# Fitting a nanobody to the strands and helix of an integrase domain

An exposed protein strand poses a mixed chemical problem: its backbone needs hydrogen-bond partners, while its nonpolar side chains are best sheltered from water. This site offers such a strand beside a helix, with charged residues around the edges. The target is an integrase arm-type DNA-binding domain-containing protein from Halomonas, possibly just one domain of it, and the binder is a nanobody. All structures and binding outcomes here are computed, not measured.

Target sequence: MSANNERRPLNQFNVRRLIDTEGWSEVWDTEVSGFHVRKTSKSASYRLSYRHPITHKRHTLTLGRADQIAFRDAKEAAAQTVSMLARQALSQQVEAVYNQCSATNQSS

Starting nanobody: QVQLVESGGGLVQPRGSLRLSCAASGFTFSDYSMSWYRQAPGKEREMVSTIDDDGRDTNYSDSVKGRFTISRDNAKNTVYLHMNSLKPEDTAVYYCNAPILPLGPWGQGTQVTVSS

The predicted pose of the binder on its target:
């Protein structure tokens, strides 16, 4: 069960403080949309929640443990993933329009 | 060193099926979400499917949803892509990777060719 919808600019120091806090919690970054730290009783992990650009379903990627990967690397990976999904959605929209035009022209 | 070795590709007839495998090493596989990507000639690499670290949250691009199934076996450090109802537009080189591995090399991929 998530404790709350806390949001703040994440950095290595407030993530360390979260790791040292007892209980379950999630803290969401204000800079990279969907990037957050999830703390359980055993560990903390960096995660990226995003909405699929076409189906609109919400999904979550686990980027790794906060005690095993640097905050900077996790945040960069989150940002790169968001960027790639955005480019993929745009490319798919352009291709769909092109295929509709091509299918019309290719009818027997 | 991080290594990702894709296999299981081949030439298949339309509406056929294939199972792709990706053997991973050099990192703690069970701590990461894994994804399958594909790249067709002249296109950018696209994310096809993702699976979270414990296998409970899966996601699919619209073009493959309902036809492809991602799964993983954390004991074997392996992620799978079961592909059914294959179409010529699924022709591509397929790759696996983890979204966090910014230094991780892409594997060689495995070619899937669906004859028209």
């Amino acid at each position: 069960m998530s404790a709350n919808n806390e949001r703040r600019p994440l950095n290595q120091f407030n993530v360390r403080r979260l790791i040292d806090t007892e209980g379950w919690s999630e803290v969401w970054d204000t800079e990279v949309s969907g990037f957050h730290v999830r703390k359980t009783s055993k560990s903390a992990s960096y995660r990226l929640s995003y909405r699929h650009p076409i189906t609109h379903k919400r999904h979550t990627l686990t980027l790794g443990r906060a005690d095993q990967i640097a905050f900077r690397d996790a945040k960069e990976a989150a940002a790169q993933t968001v960027s790639m999904l955005a480019r993929q959605a745009l490319s798919q929209q352009v291709e769909a329009v092109y295929n509709q035009c091509s299918a019309t022209n290719q009818s027997s | 060193q991080v290594q990702l070795v894709e296999s299981g590709g081949g030439l298949v007839q339309p509406r056929g099926s294939l199972r792709l495998s990706c053997a991973a090493s050099g990192f703690t596989f069970s701590d990461y979400s894994m994804s399958w990507y594909r790249q067709a000639p002249g296109k950018e690499r696209e994310m096809v499917s993702t699976i979270d670290d414990d296998g409970r949250d899966t996601n699919y691009s619209d073009s493959v949803k309902g036809r492809f199934t991602i799964s993983r076996d954390n004991a074997k450090n392996t992620v799978y892509l079961h592909m059914n109802s294959l179409k010529p537009e699924d022709t591509a080189v397929y790759y696996c990777n983890a979204p966090i591995l910014p230094l991780g090399p892409w594997g060689q991929g495995t070619q899937v060719t669906v004859s028209s």

Numbering is sequential along each chain, with no antibody scheme applied. In the starting model, the nanobody's binding loops, CDR1 to CDR3, gather around target H59 to R65, while its framework reaches L85 and Q88 on the helix. Each candidate is made from and compared with the baseline, the best design so far. Substitutions always refer to the binder.

## T50->I + N59->W

This CDR2 pair is predicted to bind far worse. In the baseline, binder T50 rests against target L61, and binder N59 hydrogen-bonds to target Y50 and H59. The candidate cannot be docked reliably. Added bulk and lost polar bonds are plausible causes, but the substitutions cannot be judged separately.

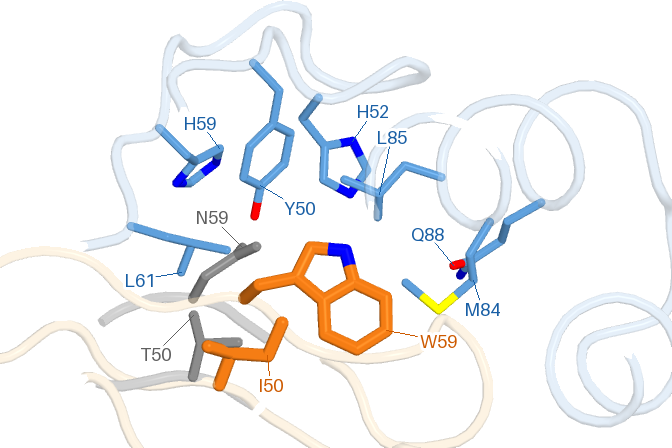
T50->I + N59->W near target Y50, H59 and L61, with old side chains gray, new ones orange and target residues blue. Here and below, any dashes link polar atoms that lie close in one sampled model; the text counts only contacts that most of the models share.

## I100->T

With I100->T in CDR3, the candidate is expected to be a much weaker binder. Isoleucine lies against target L63 and A77, whereas the threonine version finds no dependable placement. In this starting design, the smaller, polar side chain may give up too much hydrophobic contact.

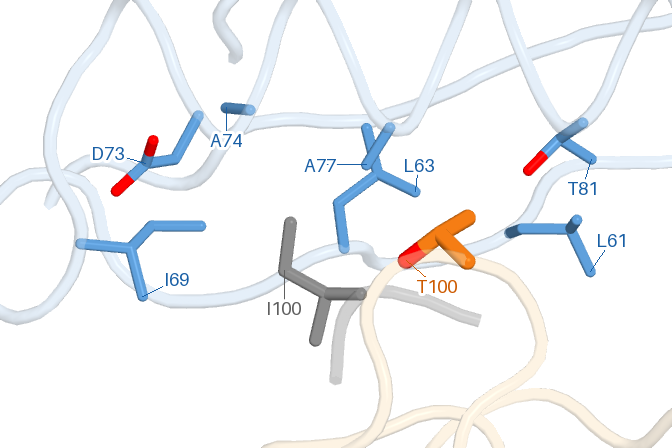
I100->T near target L63, I69 and A77.

## N59->G

N59->G comes out behind in the prediction, and its position on the target is uncertain. Glycine has no side chain to bond with target Y50 and H59. Since it adds no bulk, the loss suggests that asparagine's own contacts matter.

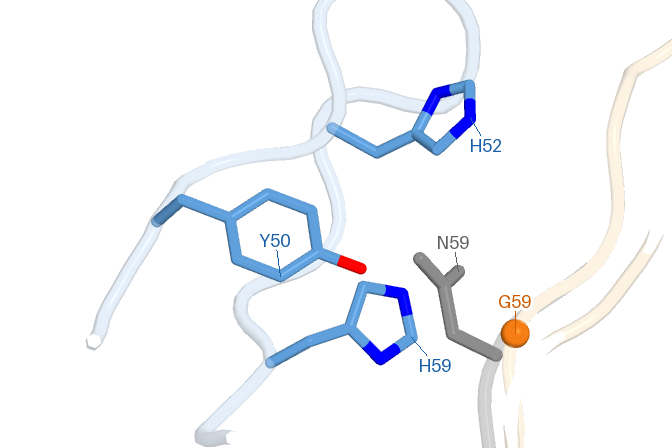
N59->G beside target Y50, H52 and H59.

## Y32->A + T50->E

The candidate carrying Y32->A + T50->E is predicted to bind much worse. Alanine removes the CDR1 ring that covers target L63 and G64, and glutamate brings charge to a position facing nonpolar L61. Either could explain why no reliable complex emerges.

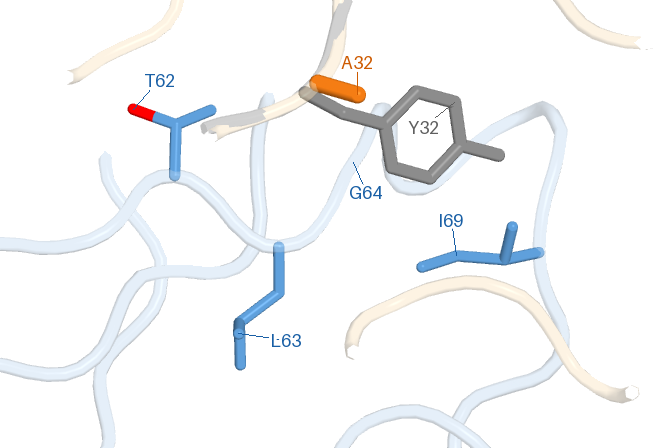
Y32->A, overlaid on the baseline pose, near target L63, G64 and I69.

## L103->S

L103->S in CDR3 is expected to make a much stronger binder and becomes the baseline. Leucine has no steady target contact, and serine only grazes target Q80. The larger changes lie elsewhere: binder D52 gains hydrogen bonds to the side chain and backbone of target T62, and binder P102 meets target A77 as I100 leaves it. The smaller residue may let the loops settle more favorably.

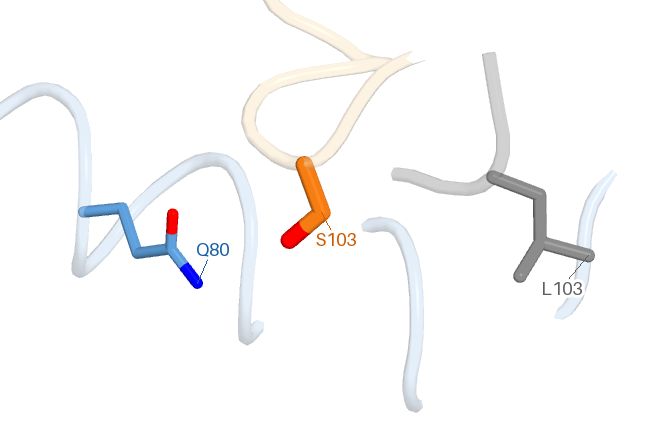
L103->S near target Q80, with the old binder overlaid on the new pose.

## D31->T

D31->T in CDR1 falls far behind in the prediction. Aspartate sits against target R65, where negative charge is likely welcome; threonine merely brushes G64, R65 and Q68. Binder D52 also loses its bonds to target T62, and binder M47 leaves target L85, so the disturbance appears to spread across the interface.

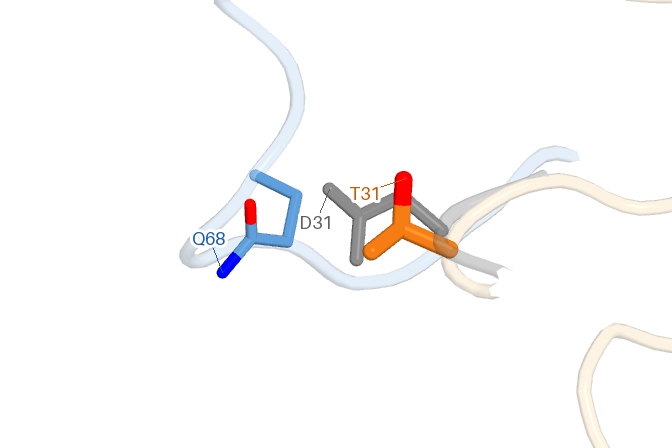
D31->T near target Q68, with the old binder overlaid on the new pose.

## L101->W

L101->W is predicted to bind better and joins S103 in the baseline. Neither residue at this CDR3 position touches the target consistently, so the contacts do not explain the gain.

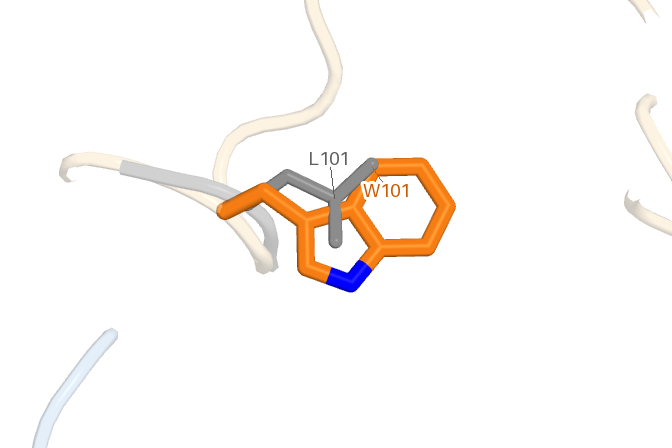
L101->W, with no target residue close enough to be drawn.

## S33->P

With S33->P in CDR1, the prediction is for a far weaker binder. Serine nestles against target L61 and T62 and bonds to the T62 backbone, partly through its own backbone. Proline has neither a hydroxyl nor a backbone NH, which may explain why the candidate has no settled pose.

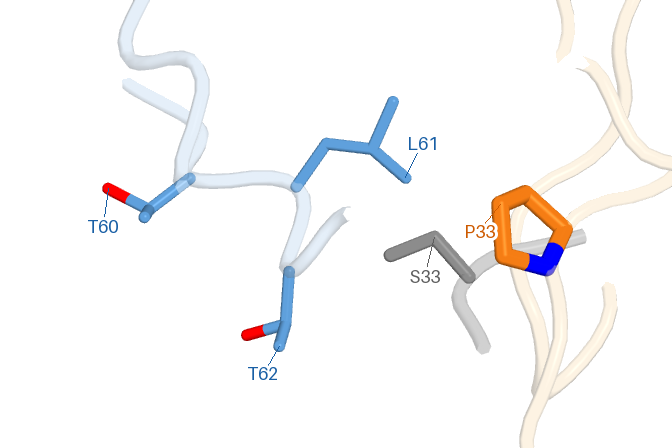
S33->P beside target T60, L61 and T62.

## D52->N

D52->N in CDR2 is predicted to bind worse. Aspartate's hydrogen bonds to target T62 give way to a glancing contact with T60. The side chains are nearly the same size, so charge or the arrangement of hydrogen-bond acceptors probably makes the difference.

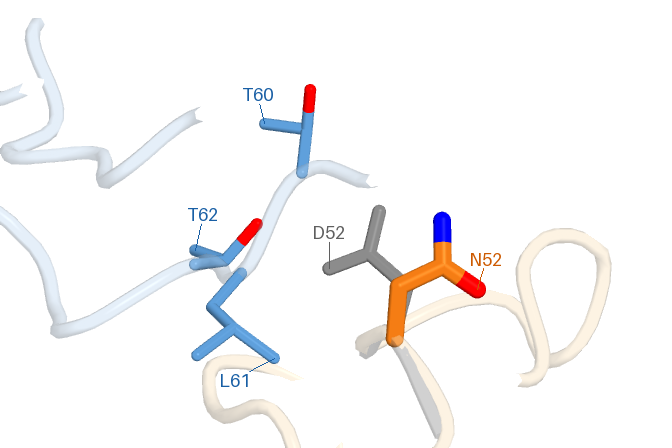
D52->N beside target T60, L61 and T62.

## D57->R + N59->T

Together these CDR2 substitutions come out far behind in the prediction. Binder D57 bonds to target H59 and the T60 backbone; arginine instead lies against T60 and brings positive charge near target R47. Threonine drops asparagine's bonds to target Y50 and H59 and scarcely reaches T60. CDR1 also loses contacts with target L61, L63 and G64. Repulsion and missing bonds could both contribute.

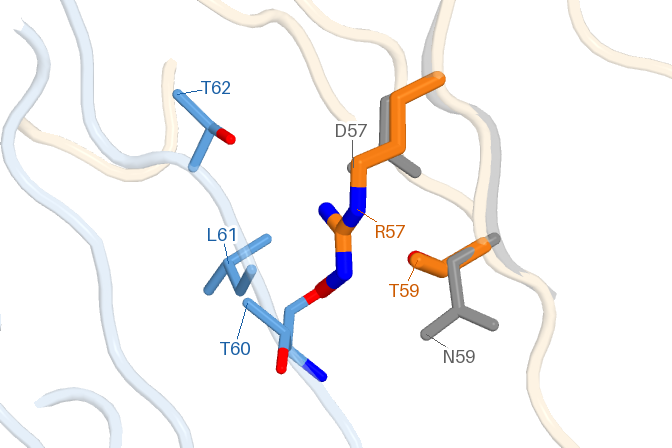
D57->R + N59->T near target T60 to T62, with the old binder overlaid on the new pose.

## T50->K

T50->K is expected to be a much weaker binder. Threonine's contact with target L61 gives way to an uncertain complex. Here position 50 changes alone, and the result suggests that a long, charged side chain fits poorly against that leucine.

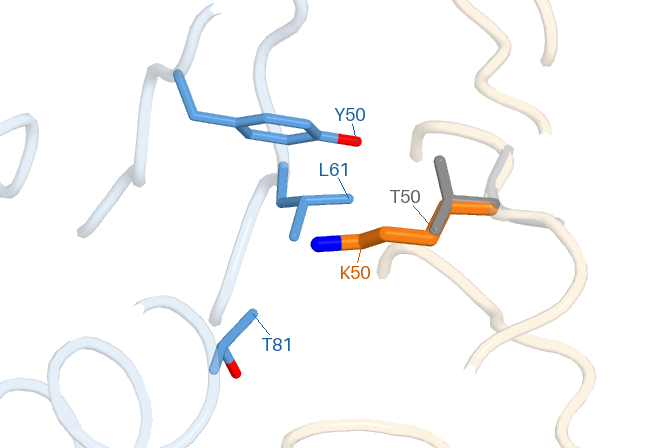
T50->K, overlaid on the baseline pose, near target Y50, L61 and T81.

## D57->E

The D57->E candidate is predicted to bind far worse. Glutamate keeps the charge but loses the bonds to target H59 and T60, only skimming target R47. The pose shifts: binder I100 regains target A77, while CDR1 loses contacts with L61, L63 and G64. One extra methylene seems enough to spoil the geometry.

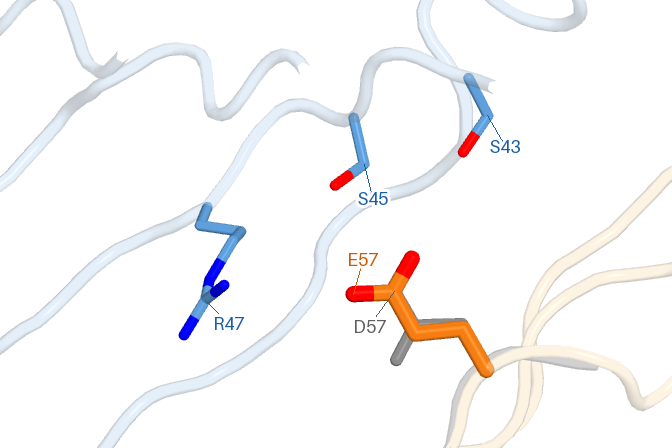
D57->E near target S43, S45 and R47, with the old binder overlaid on the new pose.

## N59->D

N59->D lands far behind in the prediction, with no trustworthy docking. Aspartate preserves the shape but adds charge and cannot donate a side-chain hydrogen bond. Target Y50 and H59 therefore seem to favor the neutral amide.

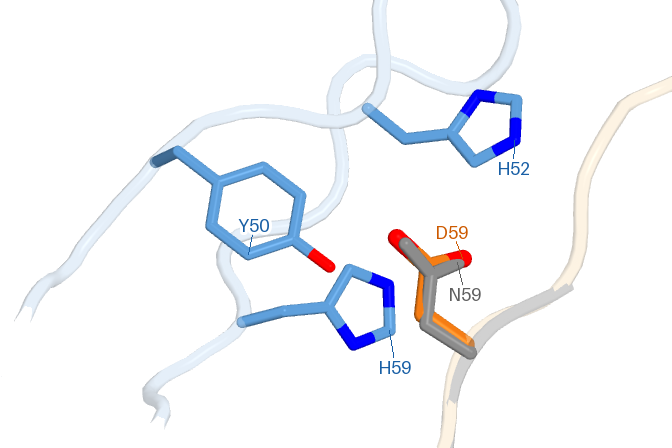
N59->D, overlaid on the baseline pose, beside target Y50, H52 and H59.

## T50->Y + D57->T

This pair is expected to be a far weaker binder. Tyrosine puts a large ring where threonine meets target L61, while position 57 loses the carboxylate suited to target H59 and T60. The pose is unresolved, and either substitution could be responsible.

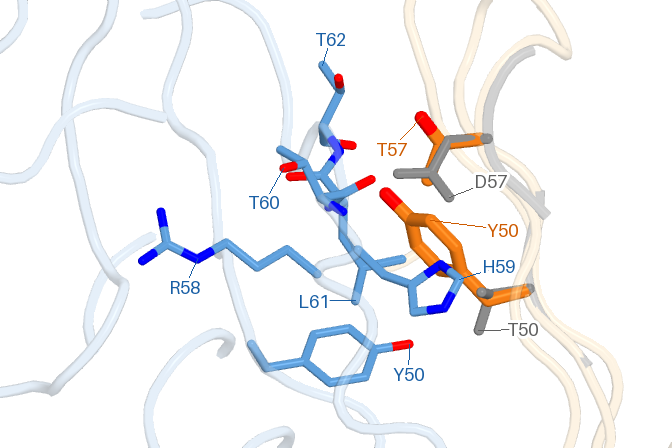
T50->Y + D57->T, overlaid on the baseline pose, near target H59, T60 and L61.

## S33->M

S33->M is predicted to bind much worse. Methionine contacts target L61 and L63, but the backbone pairing moves from T62 to L63 as the pose shifts. Binder D52 picks up target L61, while binder Y32, Y37 and E44 lose target L63, M84 and the R87 salt bridge, respectively. Accommodating the longer side chain apparently pulls the binder out of register.

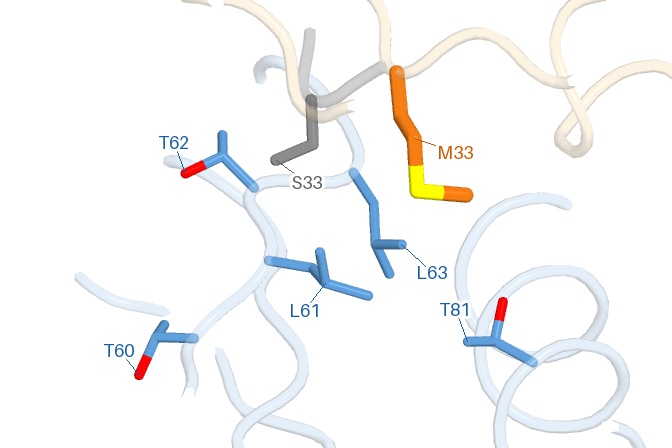
S33->M near target L61, T62 and L63.

## S33->V

S33->V also trails far behind in the prediction and cannot be placed with confidence. Valine keeps the backbone NH but is branched and lacks a hydroxyl. Taken with proline and methionine, this points to serine's small size and hydrogen bonding as the fit for target T62.

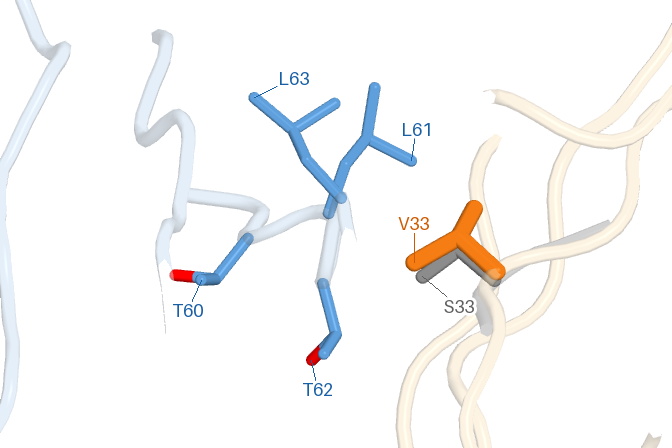
S33->V, overlaid on the baseline pose, near target T60 to L63.

## D53->P + I100->T

This combination comes out ahead in the prediction and becomes the baseline. In CDR2, proline keeps aspartate's contact with target T62 without its hydrogen bond. Threonine gives up isoleucine's contacts with target I69 and A74, but stays against L63 and bonds to its backbone. Binder M47 loses target M84, and binder T58 its backbone bond to target H59.

I100->T alone fared badly in the starting design, so its effect may depend on P53, W101 or S103. Neither new substitution can take sole credit.

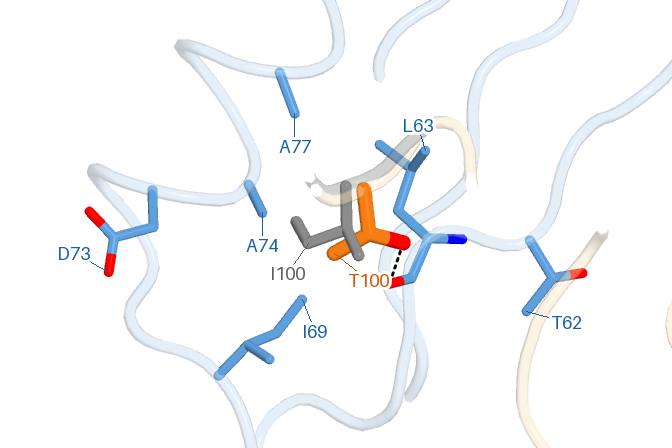
I100->T near target L63, I69 and A74.

## P99->R + P102->F

These CDR3 substitutions are expected to give a much weaker binder. Binder P99 sits against target L61, and P102 against target A77 and Q80; the candidate has no convincing pose. Larger side chains may crowd these surfaces, and removing the prolines may loosen the loop.

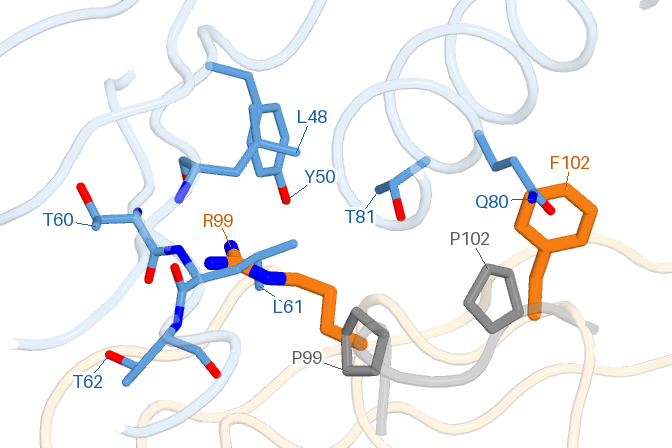
P99->R + P102->F, overlaid on the baseline pose, near target L61, Q80 and T81.

## Y32->Q + P99->L

Y32->Q + P99->L is predicted to bind far worse. Glutamine meets target I69 instead of L63 and G64, and leucine meets target L63 instead of L61. Binder T100 also trades its nonpolar contact with L63 for I69. The new contacts apparently fail to compensate, though the cost cannot be assigned to one substitution.

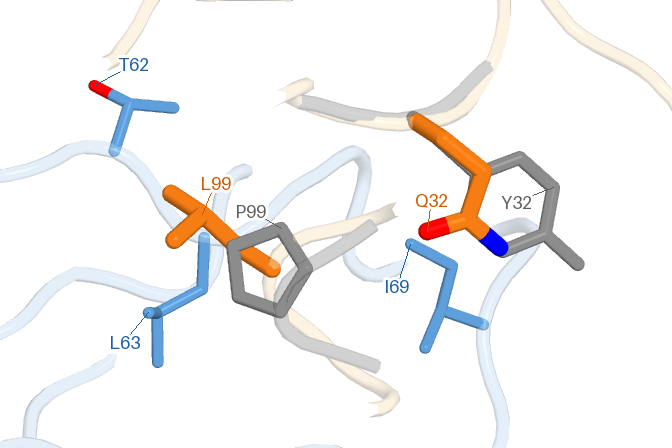
Y32->Q + P99->L near target T62, L63 and I69, with the old binder overlaid on the new pose.

## The final design

The best design carries D53->P + I100->T + L101->W + L103->S. It is predicted to bind far better than the start, with a confidently modelled interface.

Final nanobody: QVQLVESGGGLVQPRGSLRLSCAASGFTFSDYSMSWYRQAPGKEREMVSTIDPDGRDTNYSDSVKGRFTISRDNAKNTVYLHMNSLKPEDTAVYYCNAPTWPSGPWGQGTQVTVSS

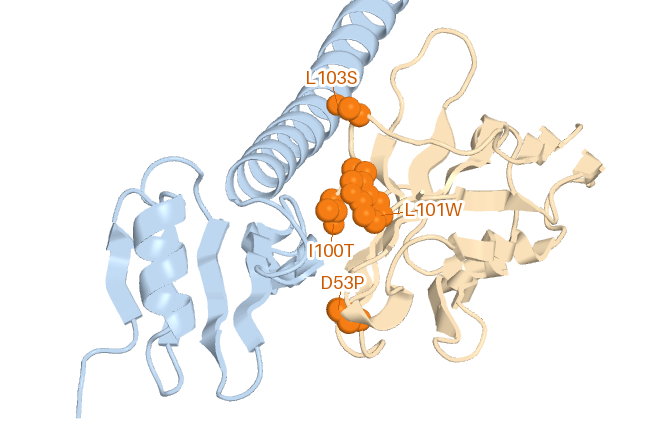
The final complex, with the target pale blue, the binder pale orange and side chains that differ from the start as orange spheres.

## What this target wants from a binder

The predictions favor short, precisely placed polar groups along the target strand: binder S33 at the T62 backbone, D57 at H59 and T60, and neutral N59 at Y50 and H59. They also prefer aspartate at binder 31, facing target R65, and at 52, although D52's bonds to target T62 are not among the final contacts.

Compact binder T50 and P99 cover target L61, while aromatic Y32 covers L63 and G64; evidence for P99 and Y32 comes only from paired substitutions. Binder P53 at target T62 and T100 at L63 are favored together, in a design already holding W101 and S103.

On the target helix, binder P102 meets A77 and Q80, and small, polar S103 hydrogen-bonds to Q80. Framework Y37, M47 and E44 engage target M84, L85 and R87, respectively, though none of the three is varied here.

The predictions argue against enlarging binder positions 33 and 50, placing charge against target L61, and assuming that near matches are interchangeable at binder 52, 57 and 59.